# A nanobody against the glycosyltransferase TuaG

One glutamate stands out at this site: from a helix of the target, it accepts hydrogen bonds from the backbone of three consecutive residues in the starting nanobody's CDR2 loop. The target is the teichuronic acid biosynthesis glycosyltransferase TuaG from Chitinophagaceae, or possibly one domain of it.

Target sequence: MIQPLISIITPAYNVEKYIGKTIESVLNQSYVNWEMIIIDDHSKDGTWKIASEYASNDERIKVIRTVENGGAGVARNTGIKQASGDYIAFLDSDDLWAPTKLEVQITRMLAIGALFSFTAYHVITADDKHVKTIHVPSKVSYTDLLSGCDVGCLTAVYNAKELGKLFFLDHLRNPDSTVPPEILRKWGKEDYVLWLQIAKKNNNTDLFIGIDEPLAYYRKHGGGISSNKTKAAKYQWMVYRNVERLNLLKSSIYFINYTINGLVKHYWH

Starting binder: QLQLVESGGGLVQAGGSMRLSCAASRNIISYLFGWHRQAPGKQRELVAKIGRIITNYADSVKGRFTISRDNTKNTVYLQMNSLKVEDTAVYYCAALGAVPFGTYWGQGTQVTVSS

The two are predicted to dock like this:
Amino acid sequence: MIQPLISIITPAYNVEKYIGKTIESVLNQSYVNWEMIIIDDHSKDGTWKIASEYASNDERIKVIRTVENGGAGVARNTGIKQASGDYIAFLDSDDLWAPTKLEVQITRMLAIGALFSFTAYHVITADDKHVKTIHVPSKVSYTDLLSGCDVGCLTAVYNAKELGKLFFLDHLRNPDSTVPPEILRKWGKEDYVLWLQIAKKNNNTDLFIGIDEPLAYYRKHGGGISSNKTKAAKYQWMVYRNVERLNLLKSSIYFINYTINGLVKHYWH
Amino acid sequence: QLQLVESGGGLVQAGGSMRLSCAASRNIISYLFGWHRQAPGKQRELVAKIGRIITNYADSVKGRFTISRDNTKNTVYLQMNSLKVEDTAVYYCAALGAVPFGTYWGQGTQVTVSS
Repeated sequence: MIQPLISIITPAYNVEKYIGKTIESVLNQSYVNWEMIIIDDHSKDGTWKIASEYASNDERIKVIRTVENGGAGVARNTGIKQASGDYIAFLDSDDLWAPTKLEVQITRMLAIGALFSFTAYHVITADDKHVKTIHVPSKVSYTDLLSGCDVGCLTAVYNAKELGKLFFLDHLRNPDSTVPPEILRKWGKEDYVLWLQIAKKNNNTDLFIGIDEPLAYYRKHGGGISSNKTKAAKYQWMVYRNVERLNLLKSSIYFINYTINGLVKHYWH
Repeated sequence: QLQLVESGGGLVQAGGSMRLSCAASRNIISYLFGWHRQAPGKQRELVAKIGRIITNYADSVKGRFTISRDNTKNTVYLQMNSLKVEDTAVYYCAALGAVPFGTYWGQGTQVTVSS
């Protein structure tokens, strides 16, 4: 059986409490042909020490330390530059993967030649208690993403051998965007923009698959305090107008769909 | 919580075969399973592990042991063929879950291979 190399991109900043469990969830994967690239984004706590100790015990784990805090997008791009895998996966340093996650996703992607896959996932508290499960459709299109279909970053895997290495839009890597750098540093849309870019590069949505099996655990912090909905709406509009460069009519239609779909998910969960 | 119960151990002559079973107290589809063994005076070692379909074996048992699972019966098996005296150990079933994160162990079953 062919087992391609998977590069796992893990940004880390001040996560000494969680990073050990996150690394263990990768070490415990049934799929063994991976490399884990941990990018310590200039942490001030024990994050670097813990990650380095794991790397000293397993050659598949690599730790890179930045010279200054650049944010998750910059950290992930640093890791992508170092990646050697045919496939790229993402795992934040405070989240967890189920033991069979990589096996399930890679087996499915190889069987149909998929370019991108994502999964259902559980939301858990800081102390690992279940909150809810986020379900996903069996496939996703560019227009589905524009309309509010959500892809959890911790679940995403793309075929870099076919697509090439693709980088997050960040304040240092913004060649074709009119989004101000200060917003790129903090807006939290960098993964969504990457999914849009991937979906745009291929017209065959049968190659962009969702697996409705919860294979990851998203750790929620701060007791689930509501995000600023006005800022989220502003940032979504900027994705349409500034990044995707949709005209006013299309942007308005997708924004309405996004808003309606967000309300349905919120109240129907 | 998940409970694991091993069965099938005992005494067997060298060159013989034996099948171990591990029954789980609930649905096992999301778990990674392994068989470990511990010989007297030695550290516990992984013998075989199985994910959904991917299996891995220790070099000392490759070609002789086969791990399998039946998710409908919530059971994991270890088929041991061409047994050697060196295979004598307590064999433990282990399951690794994602949440709560951790390893669940069975009580162990003694396998003794006589010359």

Numbering runs sequentially along each chain and follows no antibody scheme, making that glutamate Glu103. Every structure and every effect on binding here is a computational prediction, with nothing measured. Each round mutates the running best, initially the starting binder, and is compared with it.

## The three loops around target Pro99 and Glu103

Q: With lysine in place of Leu96 in CDR3, would the binder be expected to hold the target more firmly?

A: Yes, a firmer hold is predicted. The leucine rests against target Asn28 and Pro99, whereas lysine only grazes them. No new contact explains the gain, though a polar side chain may be more at home beside the asparagine. Lys96 is carried forward.

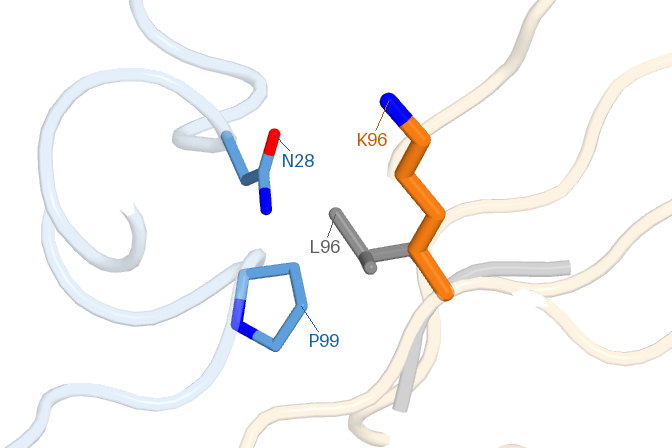
Lysine in place of binder Leu96 beside target Asn28 and Pro99, with the old side chain gray, the new one orange and target residues blue. Here and below, any dashes link polar atoms that lie close in one sampled model; the text counts only contacts that most of the models share.

Q: Is glutamate in place of Tyr31 in CDR1 predicted to enhance affinity, reduce it or leave it alone?

A: It is predicted to leave affinity about the same, and Tyr31 stays. Tyrosine just reaches target Thr100, and glutamate merely brushes target Pro99 and Thr100, so this position seems peripheral. Nearby, binder Ser30 gains backbone hydrogen bonds to target Thr100, while binder Leu32 loses its packing against target Ser30.

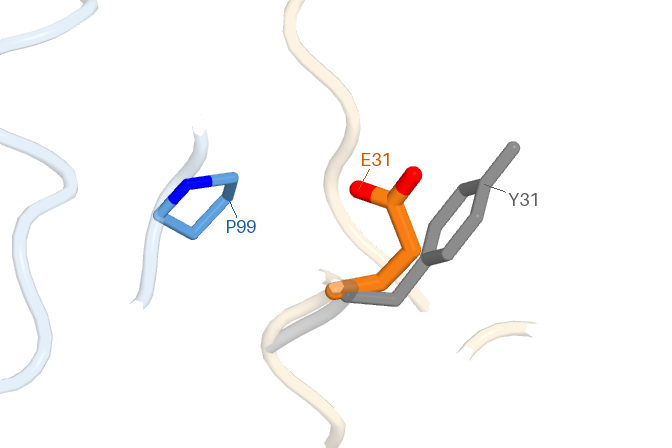
Glutamate in place of binder Tyr31, near target Pro99.

Q: Should the variant with arginine in place of Ile53 in CDR2 be expected to bind worse than the running best?

A: No, it is expected to bind about equally, so Ile53 remains. Both residues hydrogen-bond to target Glu103 through the backbone, which probably explains why such different side chains are interchangeable.

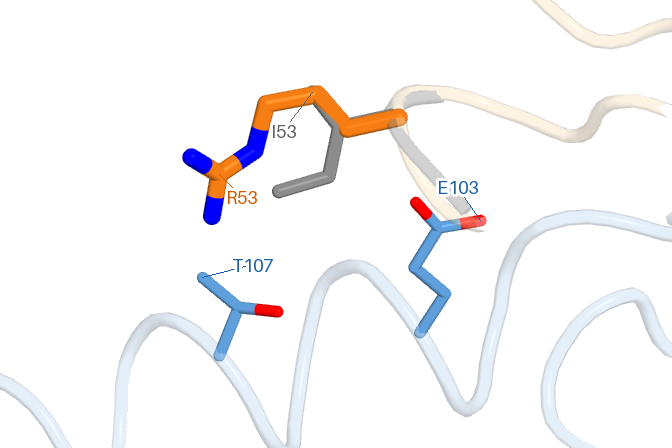
Arginine in place of binder Ile53, with target Glu103 and Thr107.

Q: True or false: with aspartate in place of Gly51 in CDR2 and arginine in place of Lys96 in CDR3, predicted binding falls below that of the running best.

A: True, it is predicted to bind far less well, and both mutations are dropped. Beforehand, Gly51 lightly touches target Ser30, Thr100 and Glu103, and Lys96 skims target Asn28 and Pro99. The variant cannot be placed reliably on the target, so its contacts are unknown. Aspartate might crowd the space glycine leaves and repel Glu103, but neither mutation is tested alone.

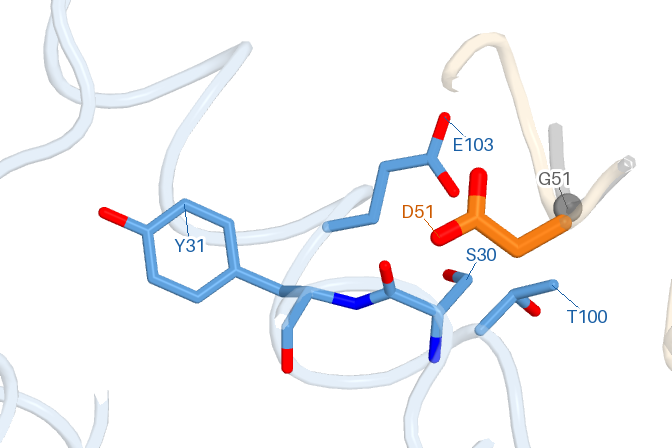
Aspartate in place of binder Gly51, overlaid on the earlier design's pose, with target Ser30, Tyr31, Thr100 and Glu103.

Q: Would isoleucine in place of Leu32 in CDR1 give a firmer modelled grip?

A: No, the modelled grip is much as before, and Leu32 is retained. Leucine lies against target Ser30 and Pro99, while its equally hydrophobic isomer keeps only Pro99. The contact with target Ser30 appears dispensable.

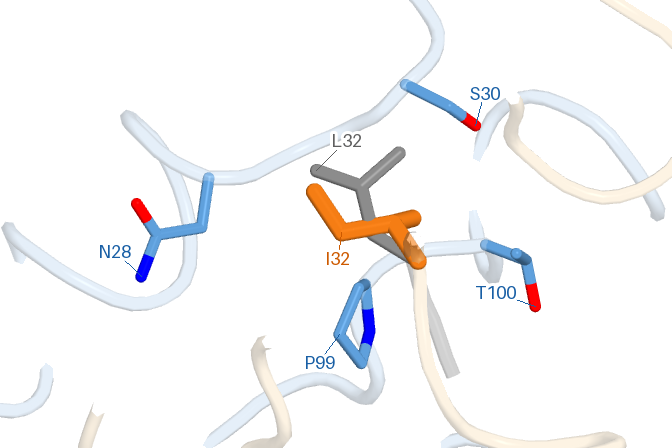
Isoleucine in place of binder Leu32, among target Asn28, Ser30, Pro99 and Thr100.

## CDR3 beside target Glu24 and Tyr217

Q: Categorise the prediction for isoleucine in place of Ala98 plus glutamine in place of Phe101, both in CDR3: affinity-enhancing, affinity-reducing or affinity-neutral.

A: The pair is computed to be affinity-neutral and is not kept. Isoleucine leans on target Tyr217 as alanine does, while glutamine gives up the ring's contact with target Glu24 and finds no lasting partner. Binder Val99 shifts from target Asp128 and Tyr217 to Lys21 and Glu24. Binder Arg52 gains packing against target Thr100, and binder Leu32 loses it against target Pro99. These changes may offset one another.

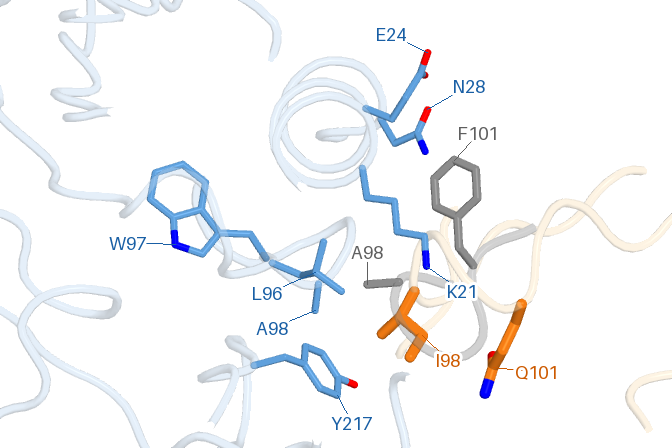
Isoleucine in place of binder Ala98 and glutamine in place of binder Phe101, with target residues including Lys21, Glu24 and Tyr217.

Q: With tyrosine in place of Phe101 in CDR3, should we expect worse binding than from the running best?

A: No, predicted binding is about the same, so Phe101 stays. Tyrosine preserves the ring's packing against target Glu24 and adds a hydrogen bond to it. That bond may earn little because it replaces bonds both groups could make with water.

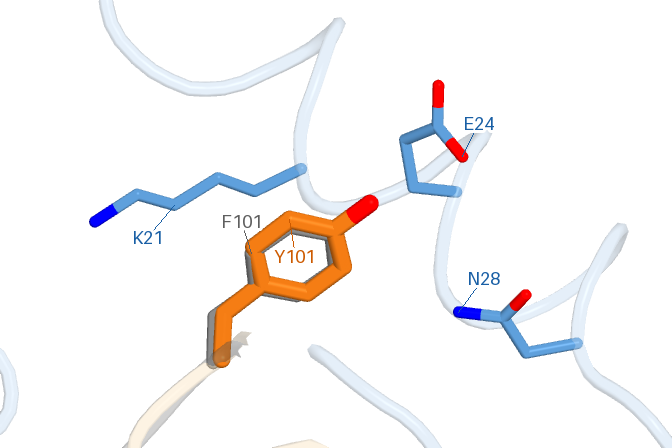
Tyrosine in place of binder Phe101, facing target Lys21, Glu24 and Asn28.

## CDR2 along the Glu103 helix

Q: True or false: with asparagine in place of Arg52 in CDR2, the binder is predicted to fall short of the running best.

A: False; it is predicted to bind better, and Asn52 is carried forward. Arginine's salt bridge with target Glu213 and hydrogen bond to target Thr100 disappear. Asparagine keeps the backbone bond to target Glu103 and the packing against Glu103 and Val104.

Meanwhile, binder Ile29 takes up arginine's former partners, bonding through its backbone to Thr100 and settling against Glu213, while binder Leu32 loses its packing with target Ser30 and Pro99. The shorter side chain plausibly makes room for CDR1, which may be worth more than the salt bridge.

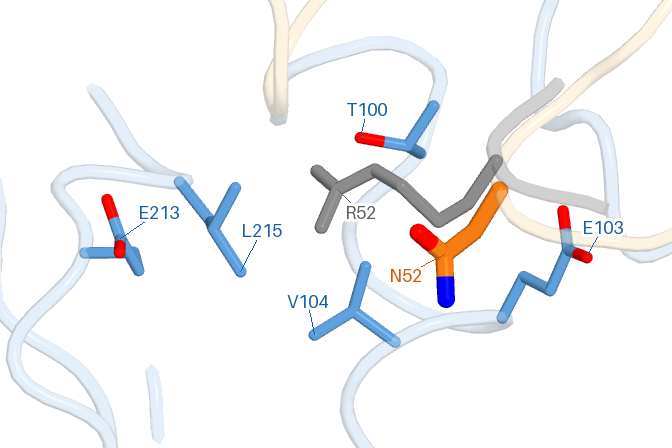
Asparagine in place of binder Arg52, with target Thr100, Glu103, Val104, Glu213 and Leu215.

## CDR3 and CDR1, from target Asn28 to Tyr217

Q: If the binder had glutamine in place of Lys96 in CDR3, would its predicted hold be firmer?

A: No, it is predicted to hold about as firmly, and Lys96 remains. Both side chains make only glancing contact with target Asn28 and Pro99. Since uncharged glutamine does as well, lysine's earlier advantage over leucine may reflect polarity more than charge.

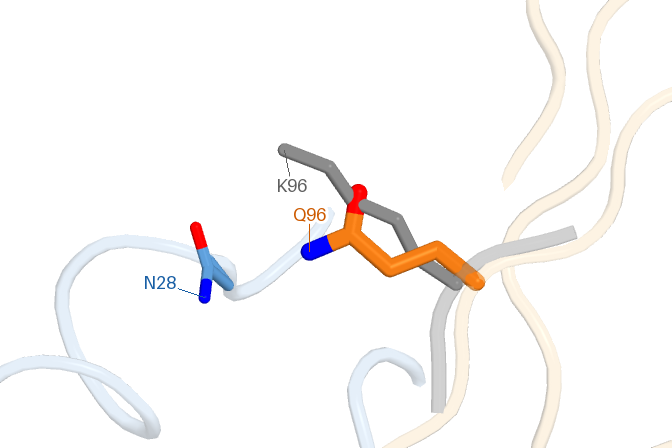
Glutamine in place of binder Lys96, next to target Asn28.

Q: How would you class lysine in place of Ala98 with isoleucine in place of Val99, both in CDR3: enhancing, reducing or neutral for predicted affinity?

A: The pair reduces predicted affinity and is discarded. Alanine meets only target Tyr217, and lysine adds target Ser25 and Leu96. Isoleucine keeps valine's contacts with target Asp128 and Tyr217 and adds target Leu96 and Ile124. More contact is therefore no guarantee of improvement. Placing a charge against hydrophobic side chains could be costly, though this round cannot separate the two mutations.

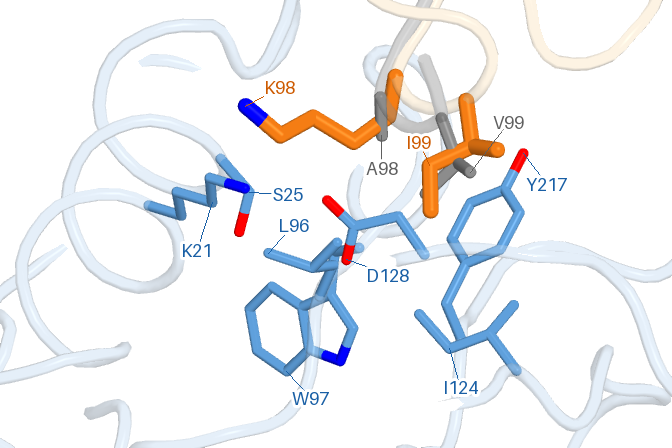
Lysine in place of binder Ala98 and isoleucine in place of binder Val99, with target residues including Ser25, Leu96, Ile124, Asp128 and Tyr217.

Q: Should a variant with methionine in place of Phe33 in CDR1 and arginine in place of Phe101 in CDR3 be expected to bind worse than the running best?

A: No, it is expected to bind better, and both mutations are carried forward. Neither residue at position 33 touches the target consistently. Arginine exchanges the ring's packing against target Glu24 for faint contact with target Lys21 and Glu24. Elsewhere, hydrogen bonds appear from binder Asn27 to target Glu213 and from binder Lys96 to target Asn28. The benefit may come indirectly, through how the loops sit, and cannot be assigned to either mutation alone.

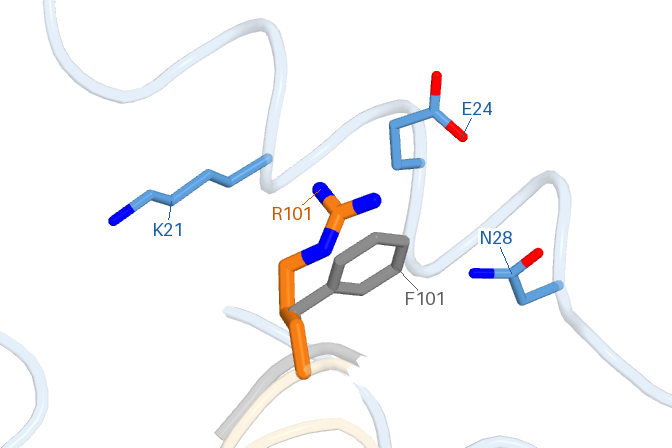
Arginine in place of binder Phe101, with target Lys21, Glu24 and Asn28.

Q: True or false: isoleucine in place of Val99 in CDR3, on its own, weakens predicted binding.

A: False; predicted binding is about as good, and Val99 stays. Isoleucine again adds target Leu96 and Ile124 to valine's contacts with target Asp128 and Tyr217, without evident benefit. This points to lysine at binder position 98 as the likelier liability in the earlier pair, although the running best has since changed.

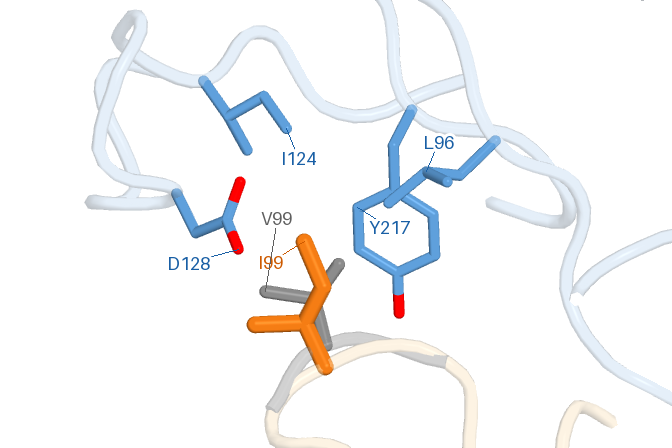
Isoleucine in place of binder Val99, among target Leu96, Ile124, Asp128 and Tyr217.

Q: Would tyrosine in place of Ser30 in CDR1 be expected to tighten the binder's hold?

A: No, the predicted hold is far weaker, so Ser30 is retained. Serine sits just within reach of target Ala98, Pro99, Thr100, Pro214 and Leu215, whereas tyrosine presses against only Pro214 and Leu215. A small residue apparently fits between these two stretches of the target, where a bulky ring may disturb the loop's seating.

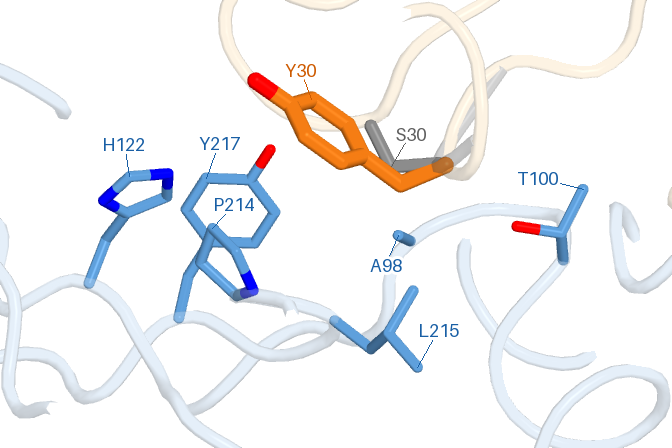
Tyrosine in place of binder Ser30, with target residues including Ala98, Thr100, Pro214 and Leu215.

Q: Categorise the computed effect of glutamine in place of Arg101 in CDR3: affinity-enhancing, affinity-reducing or affinity-neutral.

A: It is computed to be affinity-neutral, and Arg101 stays. Arginine skims target Lys21 and Glu24, while glutamine lies against Lys21 and hydrogen-bonds to its backbone. The bond from binder Asn27 to target Glu213 is lost, perhaps cancelling that gain. A positive charge at position 101 seems unnecessary.

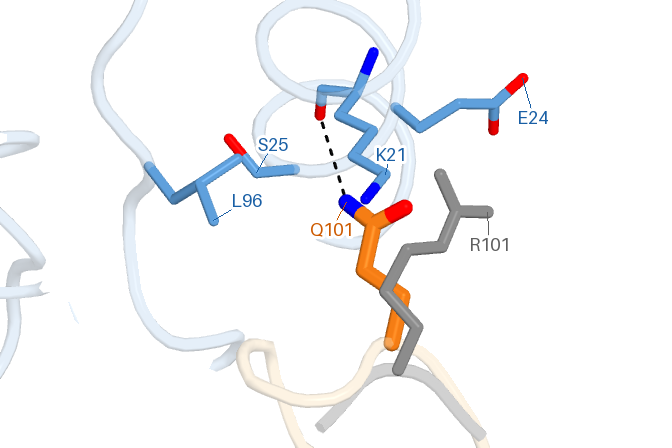
Glutamine in place of binder Arg101, with target Lys21, Glu24, Ser25 and Leu96.

## The whole interface

The best design overall carries methionine in place of Phe33, asparagine in place of Arg52, lysine in place of Leu96 and arginine in place of Phe101. It is predicted to bind far better than the starting binder, and its interface is modelled with confidence.

Final binder: QLQLVESGGGLVQAGGSMRLSCAASRNIISYLMGWHRQAPGKQRELVAKIGNIITNYADSVKGRFTISRDNTKNTVYLQMNSLKVEDTAVYYCAAKGAVPRGTYWGQGTQVTVSS

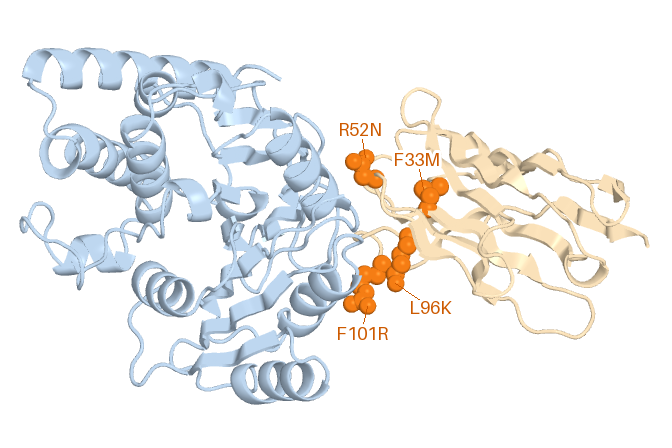
The final complex, with the target pale blue, the binder pale orange and side chains that differ from the start shown as orange spheres.

The predictions favor a binder whose backbone at positions 52 to 54 hydrogen-bonds to target Glu103, with Ile53 and Ile54 resting against target Met1 and Ile54 also against target Tyr31. They prefer compact asparagine to arginine at binder position 52. CDR1 supplies further hydrogen bonds, from Ile29's backbone to target Thr100 and from Asn27 to target Glu213.

In CDR3, they favor a polar residue such as lysine or glutamine at position 96, beside target Asn28. Modest hydrophobic side chains at binder positions 98 and 99 suffice against target Tyr217. Binder Met33 and Arg101 are favored as a pair, though position 101 tolerates varied chemistry.

The predictions argue against a bulky ring at binder position 30. Less certainly, because each is tried only alongside another mutation, they also caution against lysine at 98 and against aspartate at 51 combined with arginine at 96.